A binder for this site on a flowering-plant NAD(P)-binding domain-containing protein faces two kinds of chemistry at once. Helices and a strand present a largely nonpolar surface, while lysine and arginine sit on the neighboring loops. Burying the first without stranding the second is the problem.

The target: MLLFHGNLDQFYKADRGAHNYYLEKGIVDGRPDHILNLIHYEDAASLSVAIMKKKFRGQIYLGCDDHPLSRQEMMDLVNKSGKFSKKFDKFTGTDGPLGKRLSNTRTRQEVGWEPKYPSFARFLESRI

The starting binder, a 112-residue nanobody: EVQLVESGGGLVQAGGSLRLSCVASGIISSDHIMAWYRQPPGNERDWVATIFADLLYYADSVKGRFTVSRDNAKNTLYLQMNSLEPEDTATYYCWDFMKVIWGQGTLVTVSS

Modelled complex:
């Protein structure tokens, strides 16, 4: 069984995901240190197929990349990348859940799967 | 609370076609990873097909014969099954990876 932590905001690609939503807003009332456990759309799909082909039963695997990061870290990477026409301004919130840093170590080892994009930073660097 | 309801199963002769539907009681957006599985009589559930956004994947045993699709406006997942063989006889289930739920299944029987 595959579990994607969080709602639909953990999935991303260049023009879709939490980073795109924050970029469109520019200023967001949310705490900057909230931890995100992201995964690229392609990696979520490949992981799902890998689990289904192996007929795993009664097991729960976390579907995330190698590198949890805060909202602030994500948007700093976006602004530094030069890949977006807009720049993110700031987070203004001080309350709300901090989140948790999750590990995909068990998923990688037991499924025999590696993400193509092990981190959001690597995704931004690896443009094709 | 999300429920999945499969339908469209029945008895069909080999070489025939059926279209299965899976209707969700809640929203199944293109960001949901959805799949079809099947369970032949007396056997384990086998993966059939997966759809995630525009990404489509098929088990080798059904490639070229089965097509998975979705209609987000109707919250419905489809499985078009062509060139059916007796080995395709099974109860077919849909699965939503985001909600971690199964449907009740729909029986497909393919006769010689």
């Amino acid at each position: 069984m595959l579990l994607f932590h969080g709602n639909l905001d953990q999935f991303y690609k260049a023009d879709r995901g939490a980073h795109n939503y924050y970029l469109e807003k520019g200023i967001v009332d949310g705490r900057p240190d909230h931890i995100l456990n992201l995964i690229h759309y392609e990696d979520a799909a490949s992981l799902s197929v890998a689990i289904m082909k192996k007929k795993f039963r009664g097991q729960i695997y976390l579907g995330c990349d190698d590198h949890p990061l805060s909202r602030q870290e994500m948007m700093d990477l976006v602004n530094k990348s030069g890949k977006f026409s807009k720049k993110f301004d700031k987070f203004t919130g001080t309350d709300g859940p901090l989140g948790k840093r999750l590990s995909n170590t068990r998923t990688r080892q037991e499924v025999g799967w590696e993400p193509k994009y092990p981190s959001f930073a690597r995704f931004l660097e690896s443009r094709i | 609370e999300v429920q999945l309801v499969e339908s469209g199963g029945g008895l069909v002769q080999a070489g025939g076609s059926l279209r299965l539907s899976c209707v969700a009681s809640g929203i199944i957006s293109s960001d949901h990873i959805m799949a079809w599985y099947r369970q032949p009589p007396g056997n384990e559930r086998d993966w059939v097909a997966t759809i995630f956004a525009d990404l489509l994947y098929y088990a080798d045993s059904v490639k070229g014969r089965f097509t998975v699709s979705r209609d987000n406006a109707k919250n419905t997942l489809y499985l078009q099954m062509n060139s059916l063989e007796p080995e395709d006889t099974a109860t077919y289930y849909c699965w939503d990876f985001m909600k971690v739920i199964w449907g009740q299944g729909t029986l497909v029987t393919v006769s010689s």

All structures and binding changes here were computed, not observed in an experiment. Numbering runs sequentially along each chain, without an antibody scheme. Each candidate was made from the template, the best design up to that point.

## Candidate 1: CDR1 and CDR2

With S29A and F52I, the nanobody was predicted to bind more loosely. Its F52 had rested against target F11, Y41, A44 and A45, whereas S29 had no lasting partner. Losing the ring was the likelier cause, but the mutant could not be placed reliably. The starting design remained the template.

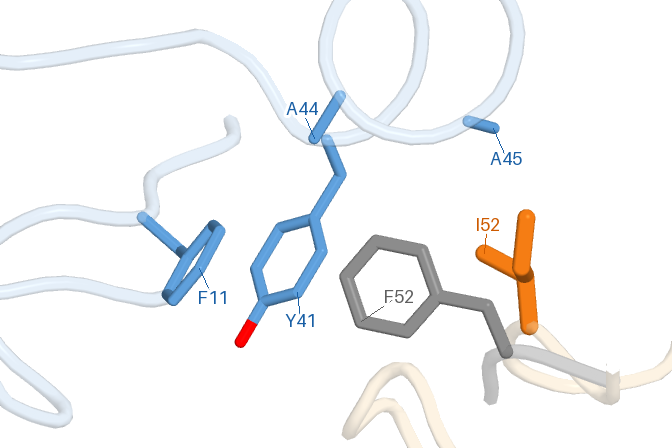
F52I beside target F11, Y41, A44 and A45, with the old side chain gray, the new one orange and target residues blue. Dashes in these pictures mark polar contacts in a single prediction; the description keeps to bonds found in a majority of the models.

## Candidate 2: CDR1 and CDR3

Introducing S30R and V100I was a neutral change for modelled binding, and neither was kept. S30 had grazed target R16, and arginine put a positive charge near both K13 and R16, without an evident net penalty. Isoleucine at 100 simply took over valine's contact with target M1.

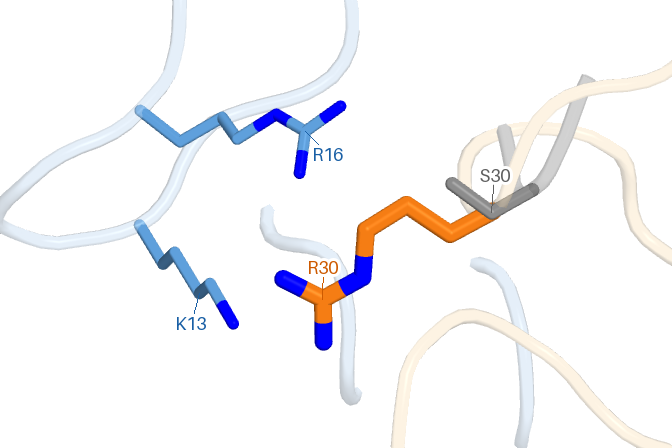
S30R near target K13 and R16.

## Candidate 3: Aliphatic side chains in CDR2

Relative to the template, F52L with Y57V seemed to disfavor complex formation in the model. The pair removed both the ring beside target F11 and Y41 and the ring covering target A45 and V49. Smaller side chains may have covered that surface less fully, though no dependable structure emerged to check this. The template stayed.

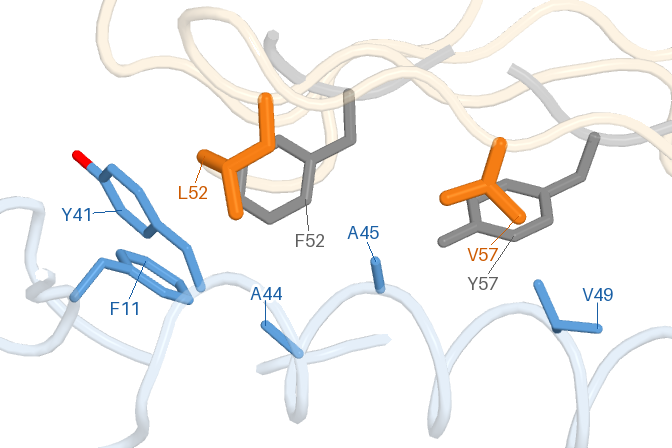
F52L and Y57V with target F11, Y41, A44, A45 and V49.

## Candidate 4: An acid and a phenol

The predicted affinity conferred by S30E and L55Y exceeded the template's, and both were carried forward. In CDR2, L55 had only brushed target Y41 and A45, while tyrosine settled against Y41 and E42. E30 made glancing contact with target K13 and Y41. Either fuller packing or an acid near the basic loop could have helped.

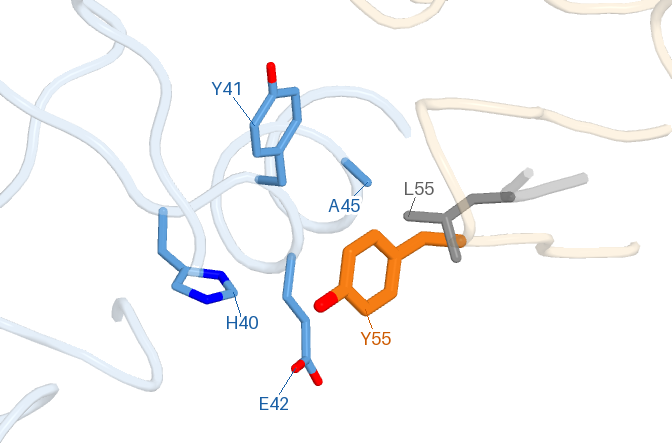
L55Y with target H40, Y41, E42 and A45.

## Candidate 5: One larger, one smaller

Grafting F52W and Y57G onto the template greatly loosened its predicted grip, so both were dropped. Glycine left no side chain to cover target A45 and V49, and tryptophan may have been too bulky beside target F11 and Y41. Without a trustworthy placement of the binder, both explanations remained guesses.

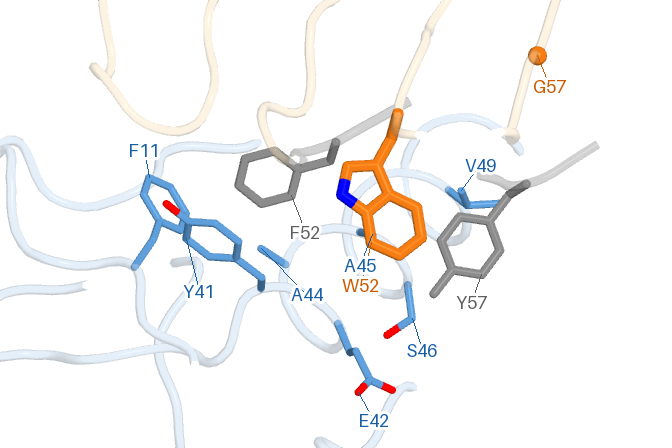
F52W and Y57G with target residues including F11, Y41, A45 and V49.

## Candidate 6: The charges of CDR1

For E30S and D31R, the model expected binding to fall. D31 had formed a salt bridge with target R16 and a hydrogen bond to Y41; arginine instead leaned on target L8. Stripping two acids from beside a basic loop plausibly outweighed new contacts from binder I33 to target A44 and binder Y57 to target S46. The template was unchanged.

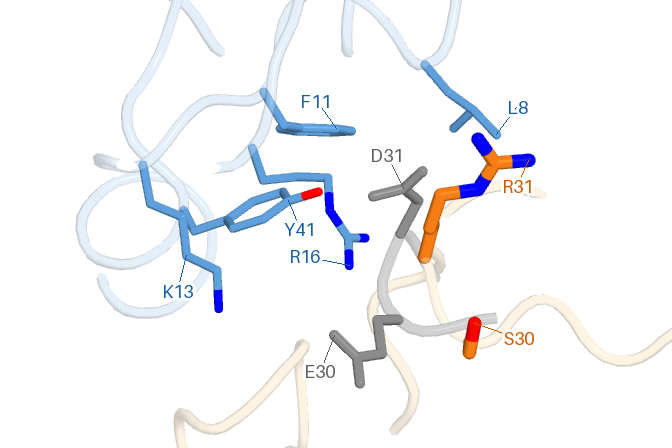
D31R and E30S with target L8, F11, K13, R16 and Y41.

## Candidate 7: Leucine and methionine

Carrying Y55L and F97M, the nanobody was predicted to bind more tightly and became the template. The restored leucine kept tyrosine's contacts with target Y41 and E42, so these did not require a ring. In CDR3, F97 had been touching target S48 and M52, and methionine reached L2 as well. Its flexibility may have helped, although the two mutations were not separated.

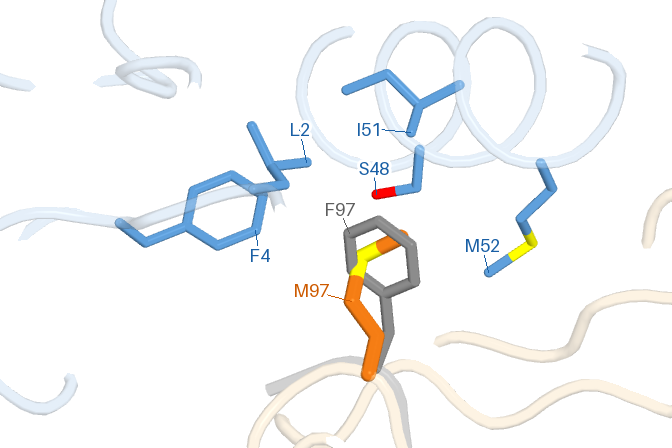
F97M with target L2, F4, S48, I51 and M52.

## Candidate 8: Around the target's M52

Together, A35N and M97L were a setback for computed binding and were discarded. N35 in CDR1 still met target M52, but put a polar amide against a nonpolar side chain. L97 kept target L2 and S48 while losing M52, and binder T50 lost target V49. Poorer coverage of this helix was a reasonable explanation.

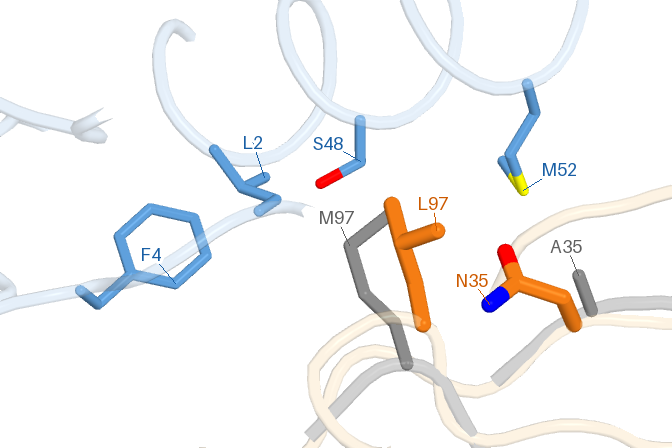
M97L and A35N with target L2, F4, S48 and M52.

## Candidate 9: Two nonpolar swaps

I33V with F52M appeared to leave modelled complex formation unaffected, and the template stayed. Methionine preserved all of the ring's partners, target F11, Y41, A44 and A45, suggesting that aromaticity was not essential. Valine only skimmed target F4 and S48, where isoleucine had packed, while binder L55 picked up target A45.

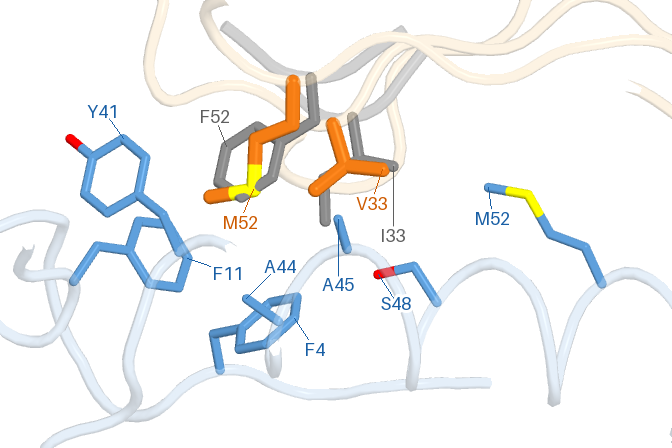
F52M and I33V with target residues including F4, F11, Y41 and S48.

## Candidate 10: Valine and glutamate in CDR2

Computed affinity with T50V and A53E surpassed the template's, and both were adopted. Valine touched target V49, as threonine had. Glutamate retained alanine's contact with target Y41 and added salt bridges to K13 and R16, the most suggestive difference, though it was never tested alone.

Nearby, binder D54 replaced D31 as the hydrogen-bond partner of target Y41. Binder I33 traded target S48 for A44, and binder W95 reached target M1.

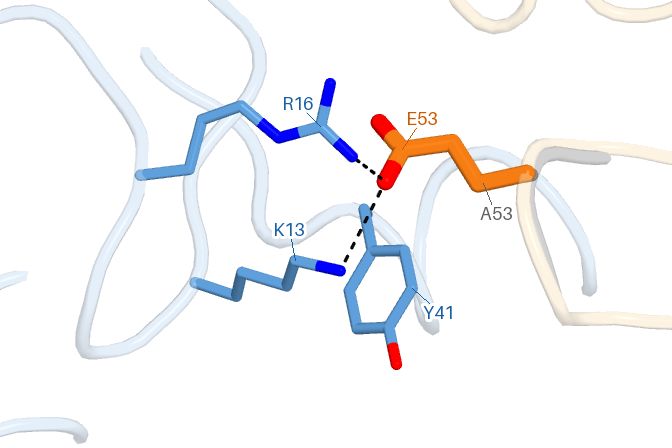
A53E with target K13, R16 and Y41.

## Candidate 11: Two positions in CDR3

Adding M97F and V100R improved the predicted grip, giving a new template. M97 had by then been touching only target S48 and M52, and phenylalanine regained L2. R100 lay against target M1 as valine had, perhaps using its hydrocarbon stem, while binder W95 lost that contact.

Position 97 had now changed in both directions within improving pairs. Each time the incoming residue gained target L2, hinting that this contact mattered more than which of the two made it.

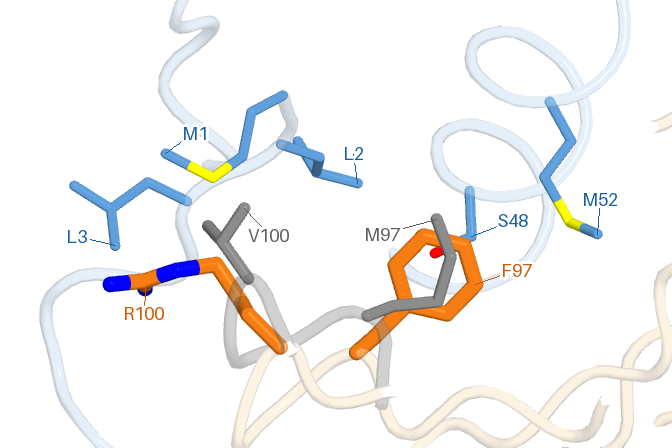
M97F and V100R with target M1, L2, L3, S48 and M52.

## Candidate 12: Two phenylalanines

For F52W and F97I, binding was expected to fall sharply, and the template stood. Tryptophan held target Y41 but gave up F11 and A45. Isoleucine lost target L2 and scarcely reached S48 and M52. Binder A35, E53 and M98 also shed contacts, suggesting that a poor fit had spread across the interface.

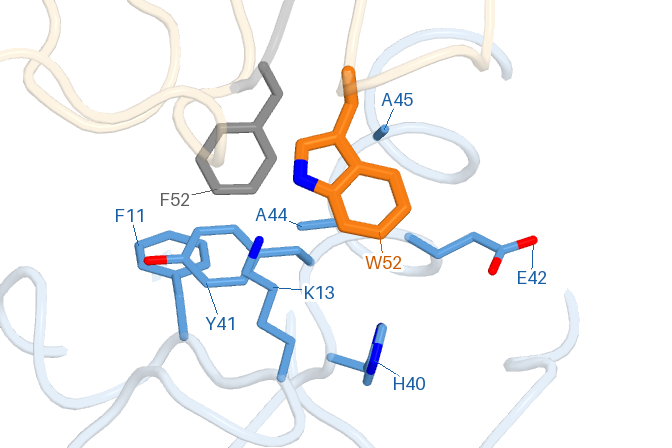
F52W with target residues including F11, Y41, A44 and A45.

## Candidate 13: Lysine and alanine

Y57K with M98A seemed to strongly disfavor the modelled complex, and neither was retained. Lysine still lay along target A45 and V49, but alanine found no stable partner where M98 had touched target F4, L8 and F11. Uncovering that patch was a likely cost, as was putting a charge on the nonpolar helix. The salt bridge to target K55 also passed from binder D46 to E44.

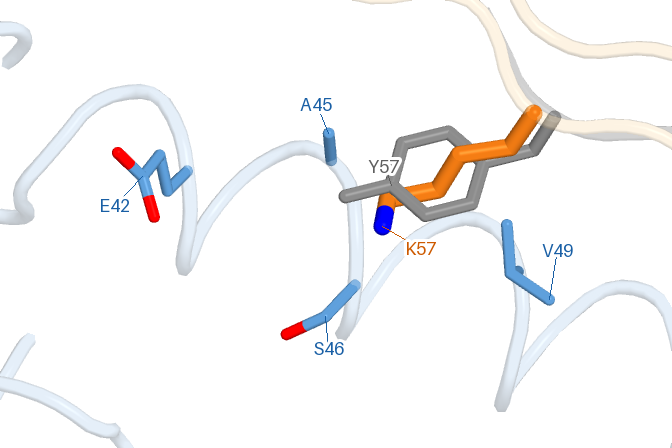
Y57K with target E42, A45, S46 and V49.

## Candidate 14: An isomer and a hydroxyl

The predicted affinity with I33L and Y57F roughly equalled that of the template, which stayed. Phenylalanine covered target A45 and V49 like tyrosine, so the hydroxyl looked dispensable. Leucine kept target F4 and A44 and exchanged F11 for A45. Elsewhere, binder F52 gained target A44 and binder M98 lost target F4.

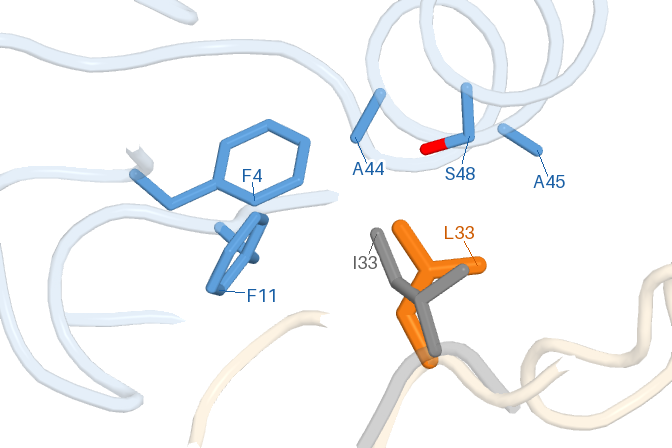
I33L with target F4, F11, A44, A45 and S48.

## Candidate 15: An amide and an imidazole

Placing D31N and F52H on the template left its computed grip about the same, so they were not carried forward. Histidine, another compact flat ring, kept target F11, Y41 and A45. D31 had already lost its salt bridge in this template, which may explain why its charge could go. Asparagine kept target L8 and added a hydrogen bond to R16.

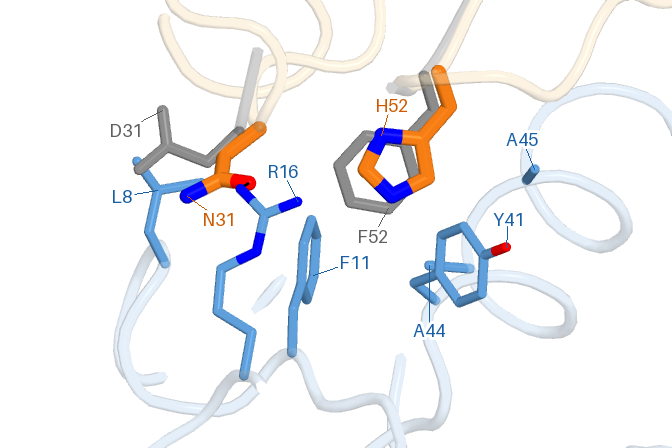
F52H and D31N with target residues including L8, F11, R16 and Y41.

## Candidate 16: An indole and an acid

With F52W and Y57E, the model expected a steep drop in binding, and the pair was rejected. Tryptophan lost target F11 and picked up E42, while glutamate left target A45 and formed a salt bridge with K53. The whole binder shifted, pulling its I33 off target F4 and its A35 and Y37 off target M52. New salt bridges, including one from binder D31 to target K13, apparently could not repay the lost packing.

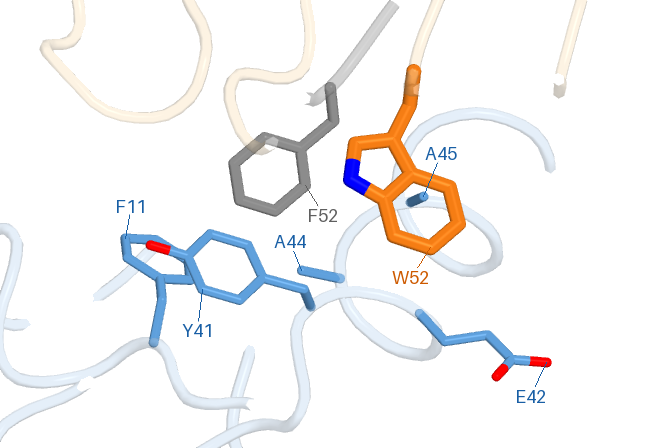
F52W with target F11, Y41, E42, A44 and A45.

## What this target wants

The best design was candidate 11, predicted to bind far better than the start, with a confidently modelled interface. Its net mutations were S30E, T50V, A53E and V100R.

Its sequence: EVQLVESGGGLVQAGGSLRLSCVASGIISEDHIMAWYRQPPGNERDWVAVIFEDLLYYADSVKGRFTVSRDNAKNTLYLQMNSLEPEDTATYYCWDFMKRIWGQGTLVTVSS

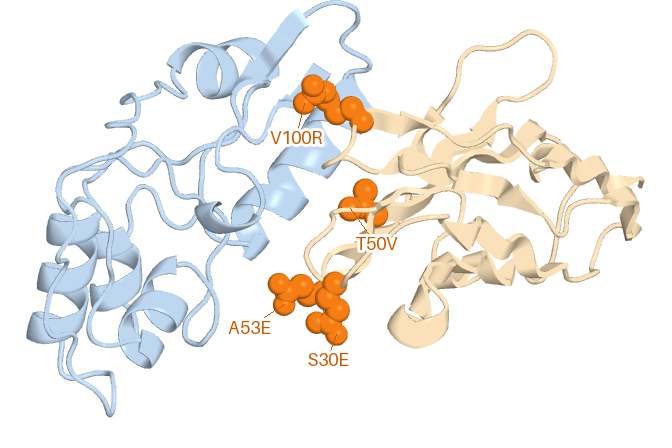
The final complex, with the target pale blue, the binder pale orange and side chains that differ from the start as orange spheres.

The predictions favored broad nonpolar coverage. Binder I33 and M98 covered target F4 and F11, while A35, Y37, W47, V50 and F97 surrounded target M52. Position 52 suited phenylalanine and tolerated methionine or histidine, position 57 suited tyrosine or phenylalanine, and position 97 suited phenylalanine or methionine.

Around that core, they favored acids facing the target's basic residues: binder E30 with R16, E53 with K13 and R16, and framework D46 with K55. Binder D54 and L55 held target Y41.

Mutations came in pairs, so the warnings are inferences. Every candidate with tryptophan at 52 fared far worse, and those with isoleucine or leucine at 52 or 97 also lost ground. The predictions likewise argued against small or charged residues at 57, a shortened side chain at 98, an amide at 35, and replacing the CDR1 acids with serine and arginine.